# Tuning a helical minibinder against a LacI family regulator

A tyrosine in a surface loop is the most distinctive residue of this site, offering both an aromatic ring and hydrogen-bonding groups. Around it lie leucines, an isoleucine and helices rich in glycine and alanine. The target is a LacI family DNA-binding transcriptional regulator from Leucobacter, possibly just one domain of it.

Target sequence: MASDEFAGGRLAAAHLAKLGHRDVLCVSAPGASAAAREAGCVAELRERGLSVRVVRAAQTSGAAAGAAVAELLEEPEARRPTAVFAVNDPMALGVMGVAARLGLSVPRDLSVLGYDDSPLAEYELISLTSISGDPRELGEAAGSELLAVLGGGHAPAETLLQPRLVQRGSTAPR

Starting 63-residue minibinder: SKVDDARDLMKYLGEESAKNSGSRKEGIQAWNELLEILLFIFSDPDIHKAIREQLEINKKLLQ

Backbone model:
């Protein structure tokens, strides 16, 4: 089994849309997972008729994400996005760092959403809203399928584990 | 305490930087980049002190 990255990107965008954000920045990176998460985010926002901009960091680091967003976040409030979806948690941390450097309060001035629900997101000092394709939950689902087969059941068809949103303190209504 | 939580976060970031880098030196440099980000995120002077202490240790490790 594997996580549905495209659905994860859609879920991230849907959360921001439901919070009332209409102008969203997606901070993407190289790689197939980042591309799928980006595509899901863009698709969801476009289906809702909402504005989405994409910047692509040179690599998956927080520093590269920060560099990619700096000029855009320096714009006056009227031209600045109100929310950022970064395709992984370290990149989201980099965005939060740039926001802090510019005197922008997260989540008050800028909502920031990451991906992976890594231990980074759980630290209360960071409190990052993130999308989970939780490896532990994925492993548990695989184990349960194995036990069902061993107990005389049949293996299910190909299944993508559904991502989930873990809301913390880095996102807020617009 | 908040400083203890910050030290735990700093340790976690160091471990992740080491795993994701091709050399020890690259790992410490990546860790420093994240520590610099935390200096912007946090305003607590005790947390800043903890971060700067780690940056100084890392500087010696890179020499």
């Amino acid at each position: 089994m594997a996580s549905d990255e495209f659905a994860g990107g859609r879920l991230a965008a849907a959360h921001l849309a439901k919070l009332g954000h209409r102008d969203v920045l997606c901070v993407s990176a190289p790689g197939a997972s980042a591309a799928a998460r980006e595509a899901g985010c863009v698709a969801e926002l476009r289906e809702r008729g909402l504005s989405v901009r994409v910047v692509r960091a040179a690599q998956t680091s927080g520093a590269a994400a920060g560099a990619a967003v700096a000029e855009l976040l320096e714009e006056p409030e009227a031209r600045r996005p109100t929310a950022v979806f970064a395709v992984n948690d370290p990149m989201a941390l980099g965005v939060m760092g740039v926001a802090a450097r510019l005197g922008l309060s997260v989540p008050r001035d800028l909502s920031v959403l990451g991906y992976d629900d890594s231990p980074l997101a759980e630290y209360e000092l960071i409190s990052l809203t993130s999308i989970s394709g939780d490896p532990r939950e994925l492993g548990e689902a695989a184990g349960s399928e194995l036990l069902a087969v061993l107990g005389g059941g049949h293996a299910p068809a190909e299944t993508l584990l559904q991502p989930r949103l873990v809301q913390r303190g880095s996102t807020a209504p617009r | 305490s908040k400083v203890d939580d910050a030290r735990d976060l700093m340790k976690y970031l160091g471990e992740e930087s080491a795993k994701n880098s091709g050399s020890r030196k690259e790992g410490i440099q990546a860790w420093n980049e994240l520590l610099e980000i935390l200096l912007f995120i946090f305003s607590d002077p005790d947390i800043h002190k903890a971060i700067r202490e780690q940056l100084e240790i890392n500087k010696k490790l890179l020499q």

All structures and binding effects here are model predictions, and experiments could turn out differently. Each trial makes one substitution in the parent, the best design so far, and is compared with it.

## F40->G

The binder's F40, in helix 2, rests against the target's R101. Replacing it with glycine leaves computed binding about the same. G40 only grazes the target's A100, so the ring's contact with arginine appears dispensable. The parent keeps F40.

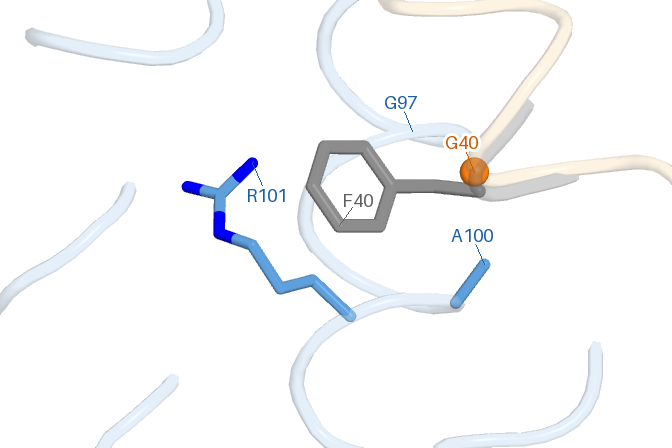
F40->G near target G97, A100 and R101, with the old side chain in gray, the new one in orange and target residues in blue. Dashes in these pictures mark polar contacts in a single prediction; the description keeps to bonds found in a majority of the models.

## L38->F

Also in helix 2, the binder's L38 lies against the target's L93. The predicted effect of phenylalanine is strongly negative. F38 still meets L93, so the contacts don't explain the drop, though a rigid ring may fit this space poorly. L38 stays.

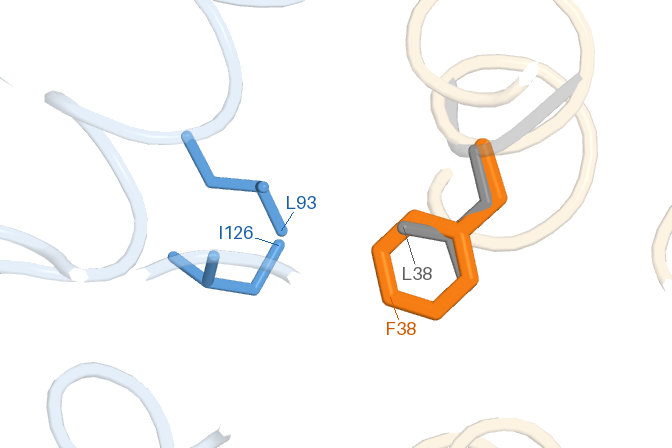
L38->F with target L93 and I126.

## D8->F

D8, in binder helix 1, has a backbone hydrogen bond with the loop tyrosine, target Y123. The phenylalanine variant is a much poorer predicted binder. F8 finds no stable partner, and binder Y12 also loses Y123. The substitution probably unsettles how helix 1 sits against the loop, and it is dropped.

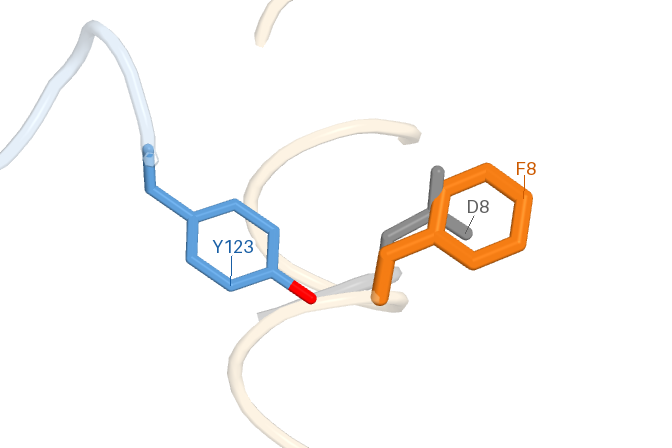
D8->F beside target Y123.

## L9->M

The binder's L9 nestles against target Y123 and I126 from helix 1. With methionine, computed binding goes down. M9 keeps both partners and reaches target L120, but binder Y12 loses Y123. The longer chain may disturb the packing around that tyrosine, so the extra contact brings no net benefit. Leucine remains.

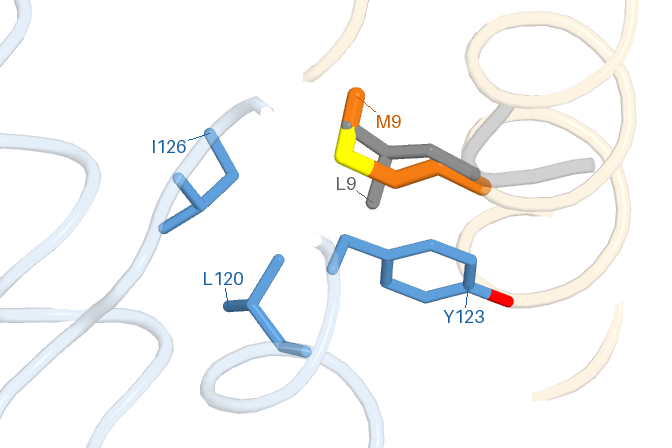
L9->M among target L120, Y123 and I126.

## D5->E

Near the start of binder helix 1, D5 only brushes target Y123 and L125. Lengthening it to glutamate gives a predicted gain. E5 lies along target Y123, E124 and L125 and hydrogen-bonds to the backbone of the last two. One extra methylene probably brings the carboxylate within reach of the loop's amides, outweighing any repulsion from E124. This design becomes the parent.

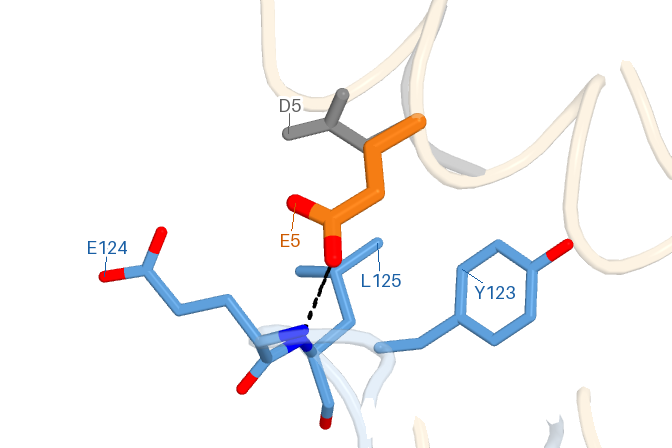
D5->E alongside target Y123, E124 and L125.

## I41->E

From helix 2, the binder's I41 covers target L93, M96 and G97. Computed binding falls sharply with glutamate. E41 retains only M96, and the likely cost is twofold: hydrophobic packing is lost, and a charge is placed against a nonpolar surface. I41 is kept.

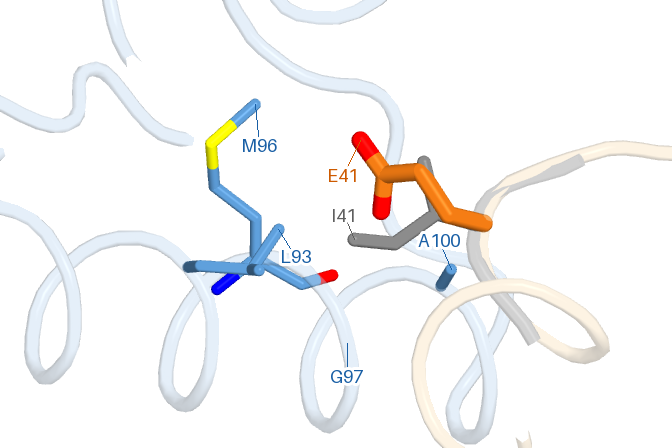
I41->E facing target L93, M96, G97 and A100.

## I47->K

I47, in binder helix 3, leans on the target's L125. Lysine brings a large predicted loss. K47 still touches L125, so the contacts alone don't account for it. A flexible, charged chain is plausibly a poor cover for leucine, and the parent keeps isoleucine.

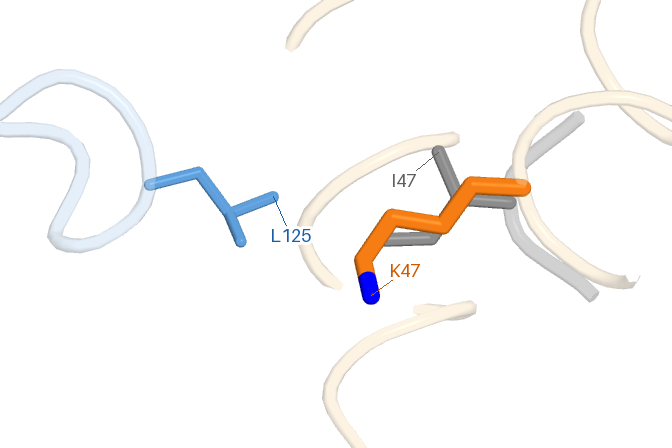
I47->K next to target L125.

## E5->A

The binder's E5 runs along target Y123, E124 and L125, with hydrogen bonds to the loop backbone. Trimming it to alanine makes a poorer predicted binder. A5 touches only L125 and has no side-chain hydrogen bonds to offer. Removing the like charge near E124 does not compensate, which supports the idea that glutamate's reach and polar tip matter. E5 stays.

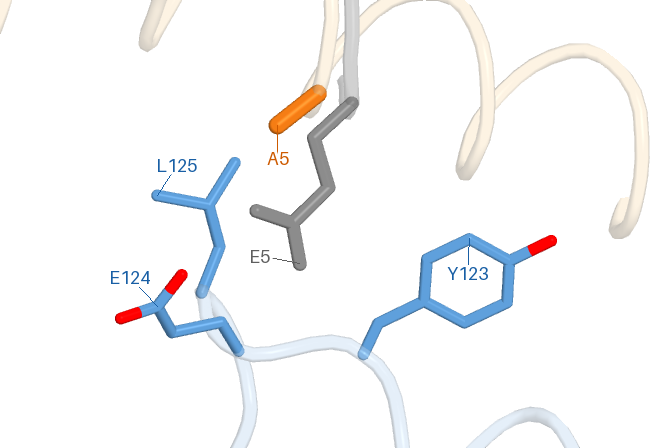
E5->A with target Y123, E124 and L125.

## L9->F

Binder L9, which sits against target Y123 and I126, now becomes phenylalanine. The predicted effect is heavily negative. F9 adds target L120, and binder I41 picks up I126, but binder E5 loses its packing against E124 and L125 and its hydrogen bond to L125. The ring may wedge the start of helix 1 away from the loop. The parent is unchanged.

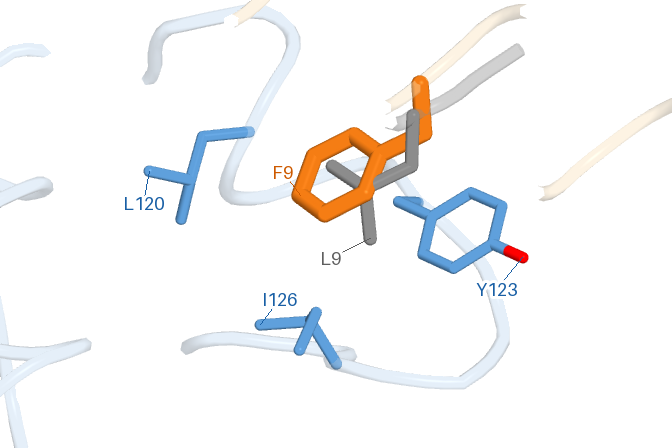
L9->F beside target L120, Y123 and I126.

## E33->D

In binder helix 2, E33 touches the target's A63. Shortening it to aspartate is essentially neutral for predicted binding. D33 still reaches A63, while binder F40 loses a contact with target G97. Glutamate's full length seems unnecessary here, but with nothing gained, E33 remains.

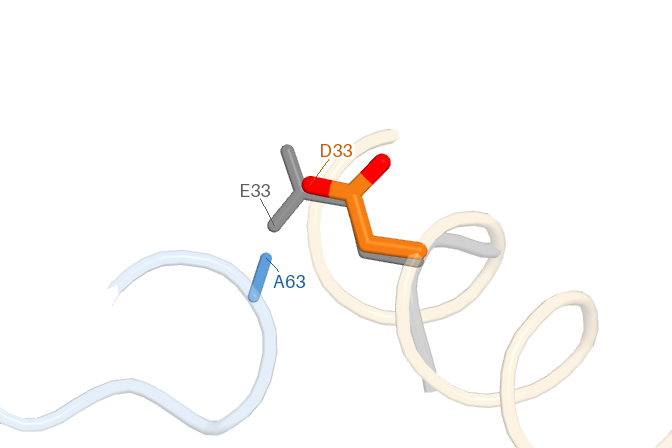
E33->D near target A63.

## L13->F

The binder's L13, in helix 1, only skims target L93 and L120. Phenylalanine produces a predicted loss. F13 makes fuller contact with both leucines, yet binder Y12 loses Y123. As with methionine at position 9, filling more space may come at a neighbor's expense. L13 is retained.

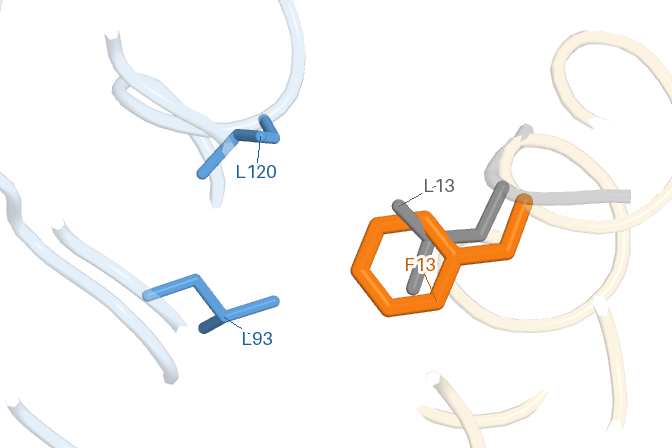
L13->F with target L93 and L120.

## E33->Q

Binder E33, the partner of target A63, is swapped for its uncharged counterpart, glutamine. Computed binding hardly moves. Q33 keeps the A63 contact, suggesting that the negative charge contributes little. The parent carries on with E33.

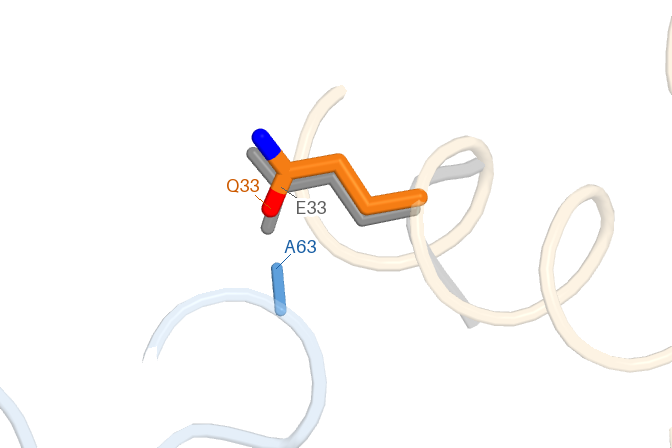
E33->Q beside target A63.

## E33->F

Next, phenylalanine takes the place of binder E33 against target A63. The result is a far poorer predicted binder. F33 touches target G62 as well as A63, and helix 2 rearranges its contacts: I37 trades target G62 and G94 for G97, F40 gains A100, and L38 loses L93. Since aspartate and glutamine are tolerated, the ring's bulk probably pushes the helix out of place. The substitution is discarded.

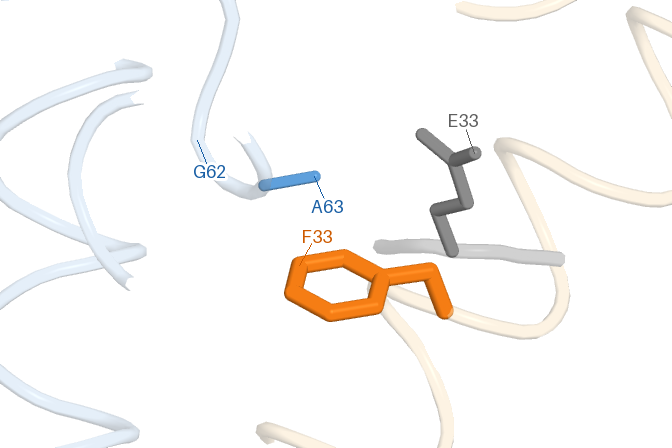
E33->F against target G62 and A63.

## L9->Y

Tyrosine replaces binder L9 in its spot against target Y123 and I126. Computed binding goes down steeply. Y9 reaches target L120, and binder E5 loses the same loop contacts as it does with F9. All three replacements tried here add L120 while disrupting a neighbor, which suggests that leucine's compact shape suits the space. L9 stays.

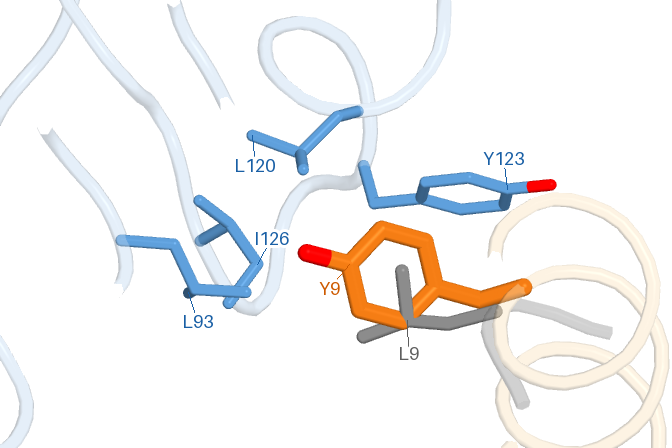
L9->Y among target L93, L120, Y123 and I126.

## L34->D

L34, in binder helix 2, makes only glancing contact with target L93. The aspartate variant is a better predicted binder. D34 has no consistent target partner, but binder L13 now settles against L93, while F40 loses target G97. The benefit looks indirect: removing leucine may give L13 room, or a polar residue may suit this position better. The contacts don't settle which. This design becomes the parent.

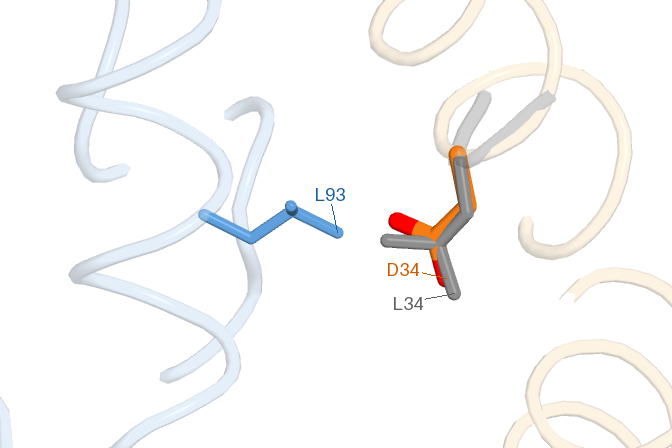
L34->D near target L93.

## F42->L

In the loop after binder helix 2, F42 contacts target L125 and I126. Leucine gives no clear predicted gain or loss. L42 keeps only L125, and binder L38 loses target L93. A smaller hydrophobic side chain seems adequate, but the parent retains F42.

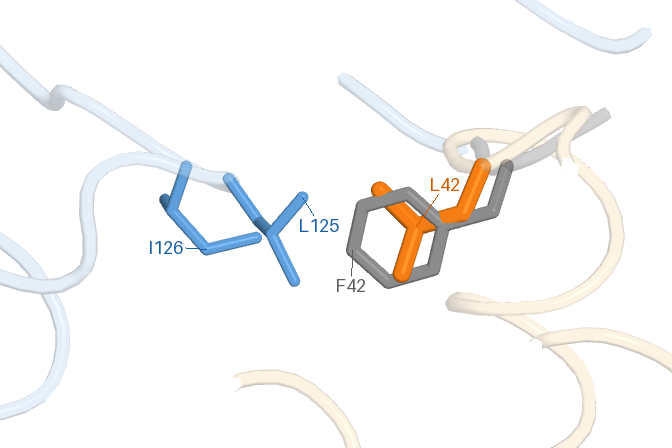
F42->L with target L125 and I126.

## The resulting design

The best design is D5->E + L34->D. It is a much better predicted binder than the start, and its modelled interface is a confident one.

Final sequence: SKVDEARDLMKYLGEESAKNSGSRKEGIQAWNEDLEILLFIFSDPDIHKAIREQLEINKKLLQ

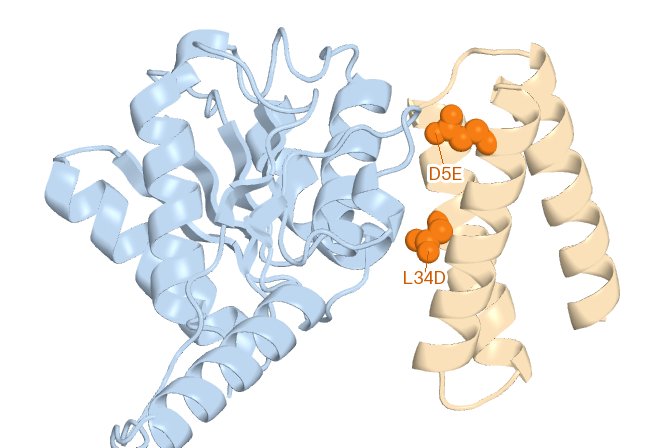
The whole final complex, with the target in pale blue, the binder in pale orange and side chains that differ from the start as orange spheres.

## What this target wants from a binder

Along the target's Y123 to I126 loop, the predictions favor polar contacts flanking snug hydrophobic packing. Binder position 5 does best with glutamate, long enough to reach the backbone of E124 and L125. Aspartate at 8 and leucine at 9 engage Y123, as does Y12, which is never substituted but loses that contact in several poorer predicted binders.

Over the target's L93, M96, G97 and L125, the predictions favor aliphatic side chains: leucine at binder positions 13 and 38, and isoleucine at 41 and 47. The binder's I37, also untested, covers target G62, L93 and G94. Just off the interface, position 34 does better with aspartate than with leucine.

Other binder positions have more freedom. Position 33 accepts glutamate, aspartate or glutamine, 40 tolerates glycine, and 42 takes phenylalanine or leucine.

The substitutions to avoid are charges in place of I41 or I47, methionine at 9, and new aromatic rings at 8, 9, 13, 33 or 38. Several of these touch more of the target and still lower computed binding, so the predictions favor side chains that leave their neighbors' contacts with Y123 and its loop intact.